# A nanobody against a tetracyclin repressor-like protein

The surface covered by this nanobody was made of two helical stretches and the loops beside them, with a pair of leucines set among acidic and other polar side chains. It belonged to a tetracyclin repressor-like C-terminal group 31 domain-containing protein from Actinomycetes.

Target sequence: MLDAVVERFSERERRNWEEIAVRSAPRTADELALAMTLFAHEATTTHRTLTLARYAILVESGTQPALRARLLATGAQVNEWFHVWLRLAGSDDPERHAPILMNHWTGVVLHELAIPDPAFDPSEQLKALVAAIVGERVGT

Starting nanobody: QVQLQESGGGLVQAGGSLRLSCAASGNPISNLAIGWYRQAPGKEREFVAAISRRGTLFYADSVKGRFTISRDNAKNTVYLQMNSLKPEDTAVYYCASLGGGYWGQGTQVTVSS

Numbering runs sequentially along each chain, without an antibody convention. All structures were predicted, and every effect on binding was judged by computation from the modelled interface, not measured.

At the start, the binder's second complementarity-determining region (CDR2) made most of the contacts, around target D30 to H41 and A119 to K127, while L98 of CDR3 rested on target L34 and L38. Each mutant was made from the best design so far, called the incumbent, and compared with it.

## S52P+L57P

In CDR2, S52 hydrogen-bonded to target D121 and S123, and the backbone of L57 to target K127. With both replaced by proline, the modelled interface deteriorated.

No reliable bound arrangement emerged. Proline lacks a hydroxyl and constrains the backbone, so either replacement could have disturbed these bonds.

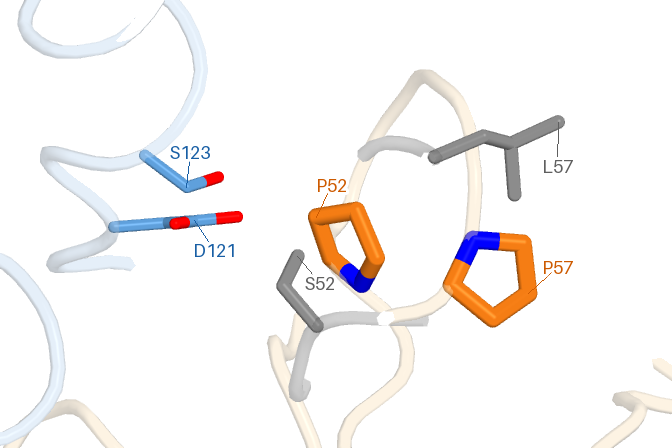
S52P+L57P is shown near target D121 and S123, with old side chains gray, new ones orange and target residues blue. Dashes in these pictures mark polar contacts in a single prediction; some don't hold up in repeat predictions, and the text doesn't count them.

## R54Y

Binder R54 lay against target A119 and D121, hydrogen-bonding to the backbone of the first and, through its own backbone, to the second. Tyrosine in its place brought a large predicted loss.

The mutant could not be placed with confidence. A flexible cation probably suited this acidic target loop better than a rigid, neutral ring.

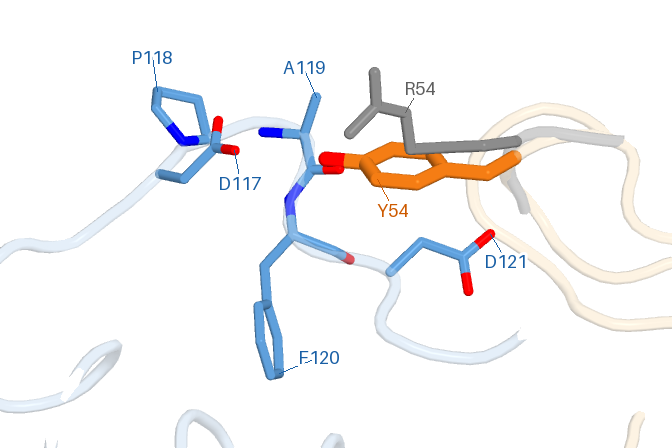
R54Y is overlaid on the incumbent's pose beside target D117 to D121.

## A50G

A50 of CDR2 only grazed target L34. Reduced to glycine at this position, the nanobody was expected to be a weaker binder.

Its position on the target became uncertain. So faint a contact hardly explained the result, although the methyl group may have filled a small space or steadied the backbone.

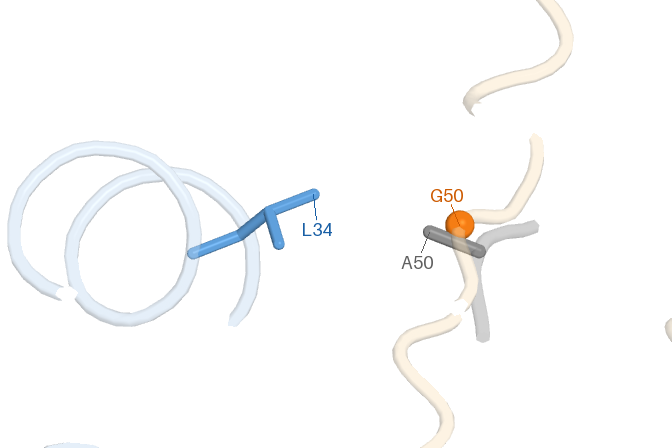
A50G is shown next to target L34.

## F58H+L98I

Binder F58 spread across target D30, A33, L34, S123 and K127, while binder L98 covered target L34 and L38. When they became histidine and isoleucine, the modelled interface deteriorated sharply.

No new contacts could be trusted. A smaller, more polar ring and a differently branched chain might each have fitted the leucine patch poorly, but their effects could not be separated.

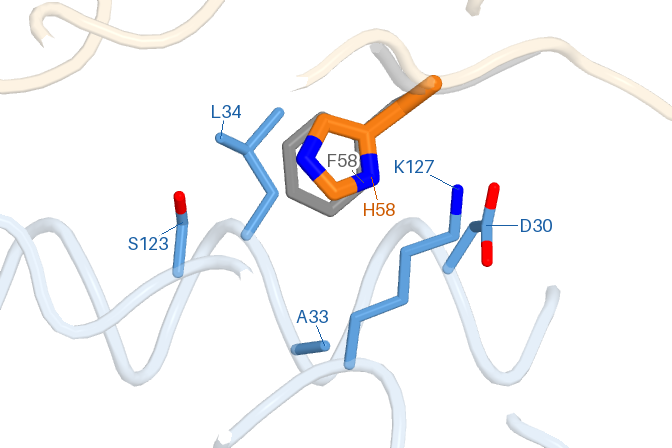
F58H is overlaid on the incumbent's pose among target D30, A33, L34, S123 and K127.

## R53E+Y59R

Binder R53 leaned on target H41 and hydrogen-bonded to it and to the backbone of target F120. The backbone of binder Y59 bonded to target D30. Glutamate at 53 with arginine at 59 produced a large predicted loss.

The binding geometry was left unresolved. Repulsion between the new glutamate and nearby target D121 was plausible, though removal of the tyrosine may also have mattered.

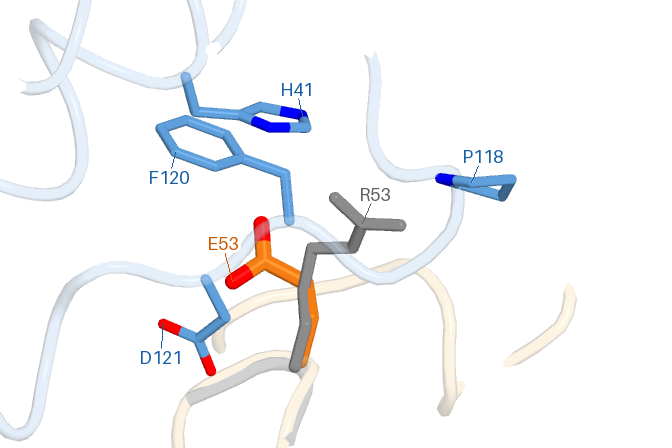
R53E is superimposed on the incumbent's pose near target H41, P118, F120 and D121.

## R53W+R54I

Between them, the binder's adjacent arginines engaged target H41 and the loop from A119 to D121. The mutant carrying tryptophan and isoleucine instead was expected to be a much weaker binder.

It found no convincing orientation. Two hydrophobic side chains were presumably poor substitutes for charged hydrogen-bond donors facing backbone carbonyls and carboxylates.

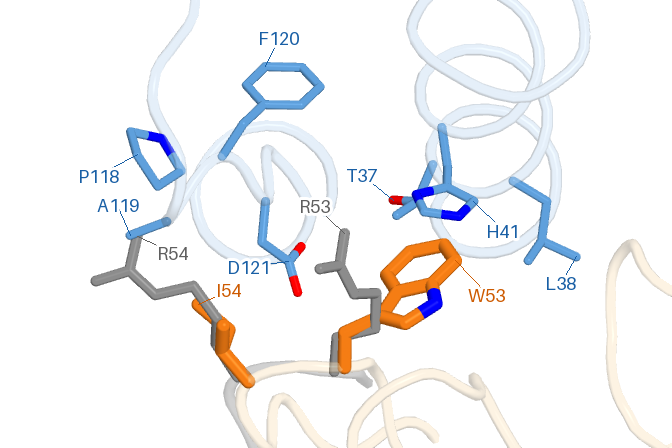
R53W+R54I is shown with target T37, L38, H41 and P118 to D121.

## A50E+S52H

Binder A50 sat at the edge of target L34, and binder S52 bonded to target D121 and S123. Replacing them with glutamate and histidine made the modelled interface deteriorate severely.

The complex was too uncertain to inspect. Both replacements added bulk where room was probably scarce, and glutamate would also have brought a charge close to a leucine.

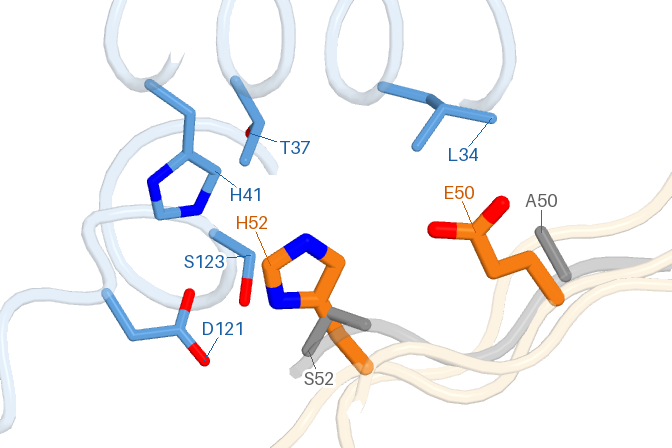
A50E+S52H is shown with target L34, T37, H41, D121 and S123.

## L57T+G99N

Binder L57 held target K127 through a backbone hydrogen bond, and G99 of CDR3 brushed target L38 and E42. Threonine and asparagine at these positions gave a predicted gain, and the mutant became the incumbent.

T57 kept the backbone bond, and N99 only skimmed target L38, H41 and E42. Elsewhere in the binder, A50 settled against target L34, R53 gained a hydrogen bond to the backbone of target P118, and framework K64 formed a salt bridge with target D30, while R54 lost its packing against target A119. This suggested a small reseating of the nanobody, which could not be credited to either replacement alone.

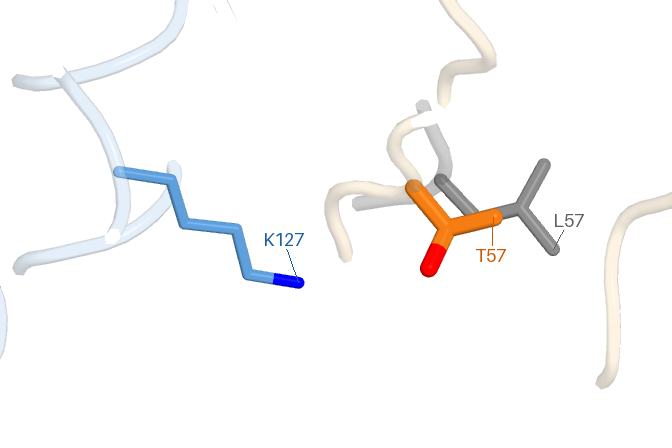
L57T is shown beside target K127.

## A50L+R54I

Binder A50 now rested on target L34, while binder R54 lay against target D121 and bonded to it through the backbone. Their replacement by leucine and isoleucine led to a large predicted loss.

No dependable complex was obtained. Leucine may have overfilled a space that alanine already occupied, and isoleucine removed a positive charge beside an aspartate.

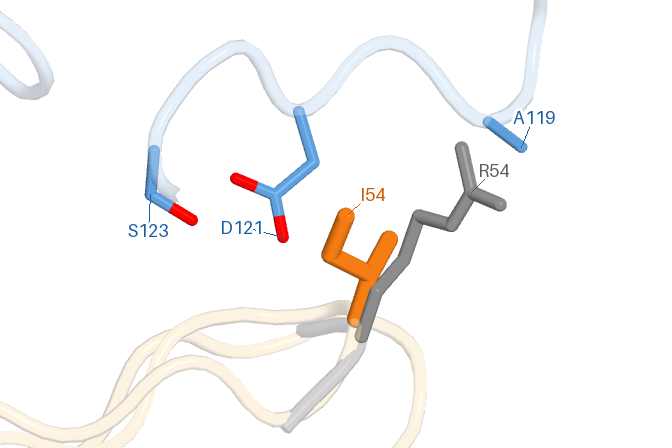
R54I is overlaid on the incumbent's pose near target A119, D121 and S123.

## L32F

L32, in the binder's CDR1, had no lasting contact with the target. Phenylalanine left the modelled interface essentially unchanged and was not carried forward.

The ring made no steady contact either, probably because this side chain lay outside the binding surface.

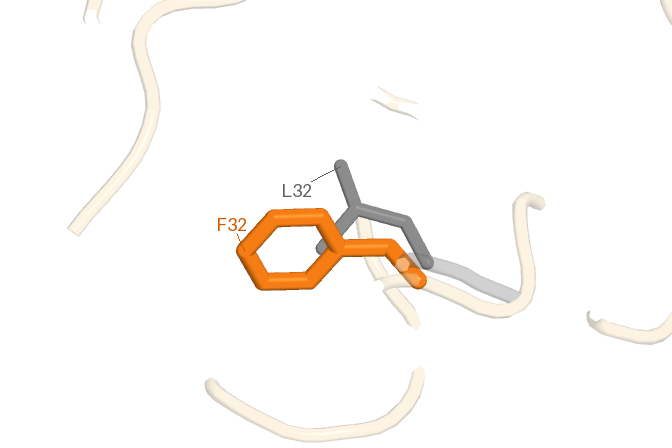
L32F is shown with no target residue near enough to draw.

## A50L+R54K

Binder A50, which touched target L34, became leucine, and binder R54, which met target D121 through packing and a backbone bond, became lysine. The resulting nanobody was expected to be a far weaker binder.

Where it sat on the target could not be established. Keeping the positive charge at 54 was not enough: leucine may have crowded target L34, lysine may have lacked arginine's reach and hydrogen-bonding geometry, or both.

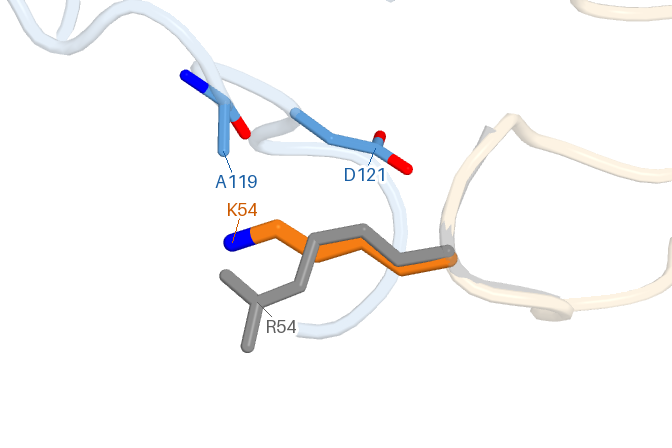
R54K is superimposed on the incumbent's pose beside target A119 and D121.

## A33I

The binder's own A33, in CDR1, lacked a steady partner on the target. With isoleucine there, the modelled interface improved greatly, and this mutant took over as the incumbent.

I33 pressed against target L38, and binder R53 gained packing against target D121. The longer, branched side chain apparently reached a hydrophobic surface that a methyl group could not, extending the cover that binder L98 already gave it.

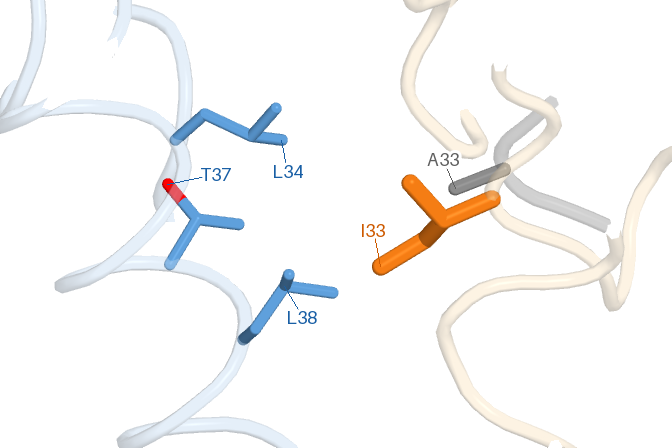
A33I is shown with target L34, T37 and L38.

## A50S+N99D

Binder A50 lay on target L34, and binder N99 made only glancing contact with target L38. Serine and aspartate in their places caused a large predicted loss.

S50 merely grazed target L34, and D99 stayed at the fringe of target L38. Binder R53 also lost its packing against target A119, and binder T56 its hydrogen bond to target S123. A hydroxyl may have suited the leucine less well than a plain methyl, and the added negative charge may have been unwelcome on an acidic surface, but neither effect was isolated.

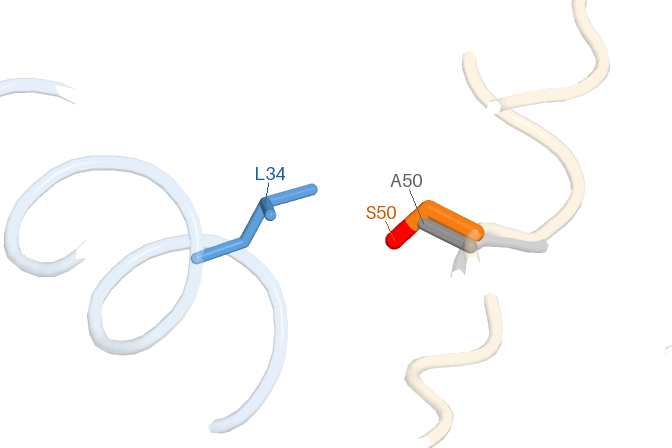
A50S is shown against target L34.

## T57N

T57 of CDR2 was linked to target K127 by a backbone hydrogen bond. On its replacement by asparagine, the modelled interface deteriorated steeply.

No trustworthy placement remained. The old contact did not explain this, since asparagine has the same backbone. Both leucine and threonine had supported the bond, so their greater nonpolar surface may have helped to hold this part of the binder in shape.

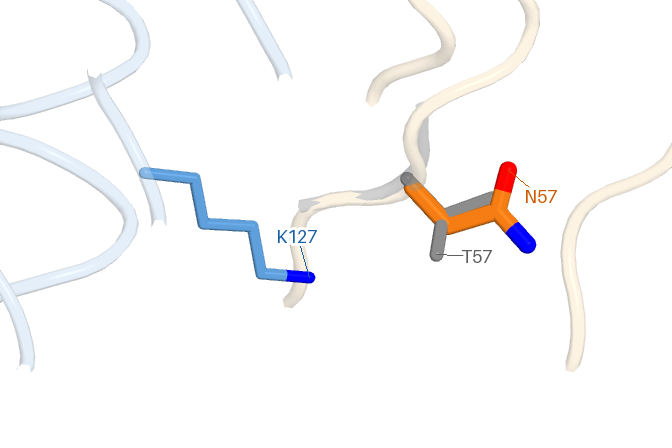
T57N is overlaid on the incumbent's pose next to target K127.

## I33D+T56L

Binder I33 covered target L38, while binder T56 rested on target S123 and hydrogen-bonded to it. With aspartate at 33 and leucine at 56, the mutant was expected to bind much more weakly.

Its contacts could not be read reliably. Aspartate would have put a charge against a hydrophobic side chain, and leucine had no hydroxyl to offer the serine, so either mismatch could have been responsible.

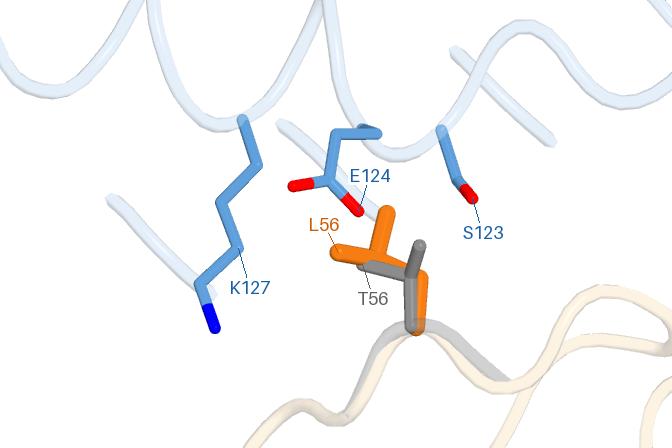
T56L is superimposed on the incumbent's pose near target S123, E124 and K127.

## A50P+S52A

In the binder, A50 sat against target L34, and S52 bonded to both D121 and S123 of the target. Changing them to proline and alanine resulted in a heavy predicted loss.

The nanobody had no well-defined seat. Proline might have distorted the start of CDR2, while alanine removed the hydroxyl that probably tied position 52 to its partners.

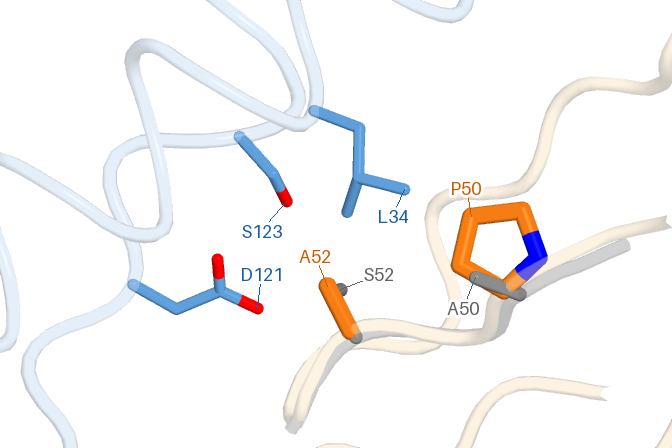
A50P+S52A is overlaid on the incumbent's pose with target L34, D121 and S123.

## G55N

G55 of CDR2 came only lightly into contact with target D121. Asparagine here made the modelled interface deteriorate greatly.

The bound orientation became doubtful, which so slight a contact could not account for. Glycine may have allowed a tight turn that positioned its neighbours, binder R54 and T56.

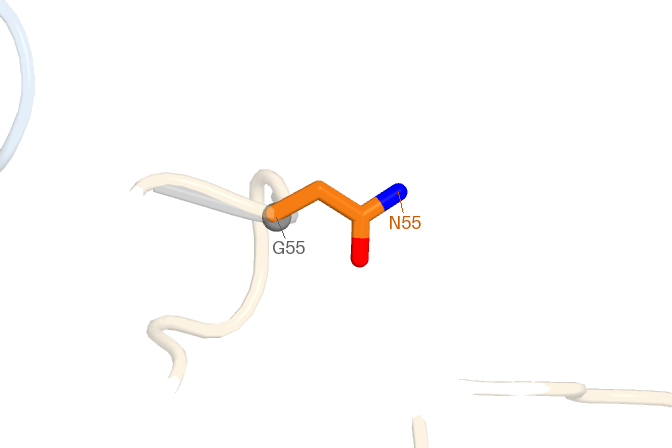
G55N is superimposed on the incumbent's pose, with no target residue close enough to draw.

## The final design: A33I+L57T+G99N

The best design overall carried A33I+L57T+G99N. It was expected to be a much stronger binder than the starting nanobody, although its interface was predicted with only moderate confidence.

Final nanobody: QVQLQESGGGLVQAGGSLRLSCAASGNPISNLIIGWYRQAPGKEREFVAAISRRGTTFYADSVKGRFTISRDNAKNTVYLQMNSLKPEDTAVYYCASLNGGYWGQGTQVTVSS

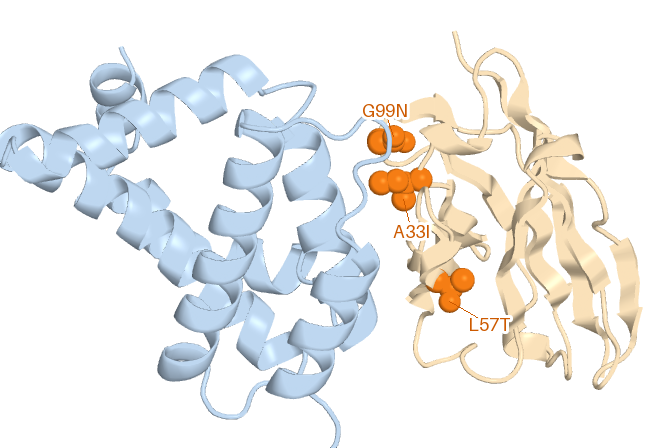
The final complex is shown with the target pale blue, the binder pale orange and the side chains of A33I+L57T+G99N as orange spheres.

## What this target wants from a binder

The predictions favored close hydrophobic cover of target L34 and L38. In the binder this meant isoleucine at 33, leucine at 98, phenylalanine at 47 and 58, and a small, nonpolar alanine at 50. Every mutant that changed position 50 gave a predicted loss, although only glycine was tried there alone.

Around that patch, they favored polar partners. The small hydroxyl-bearing binder residues S52 and T56 bonded to target S123, and S52 also to target D121. Binder R53 and R54 bonded to the backbone of the target loop from P118 to F120, with R54 forming a salt bridge to target D117 in the final model. The backbones of binder T57 and Y59 held target K127 and D30, respectively, and binder K64 paired with target D30.

The predictions argued against tyrosine at binder position 54 and asparagine at 55 or 57. Less directly, because the evidence came from paired replacements, they also disfavored prolines in CDR2, extra bulk at 50 and 52, loss of the hydroxyls at 52 and 56, and new acidic side chains facing the target's leucines or carboxylates.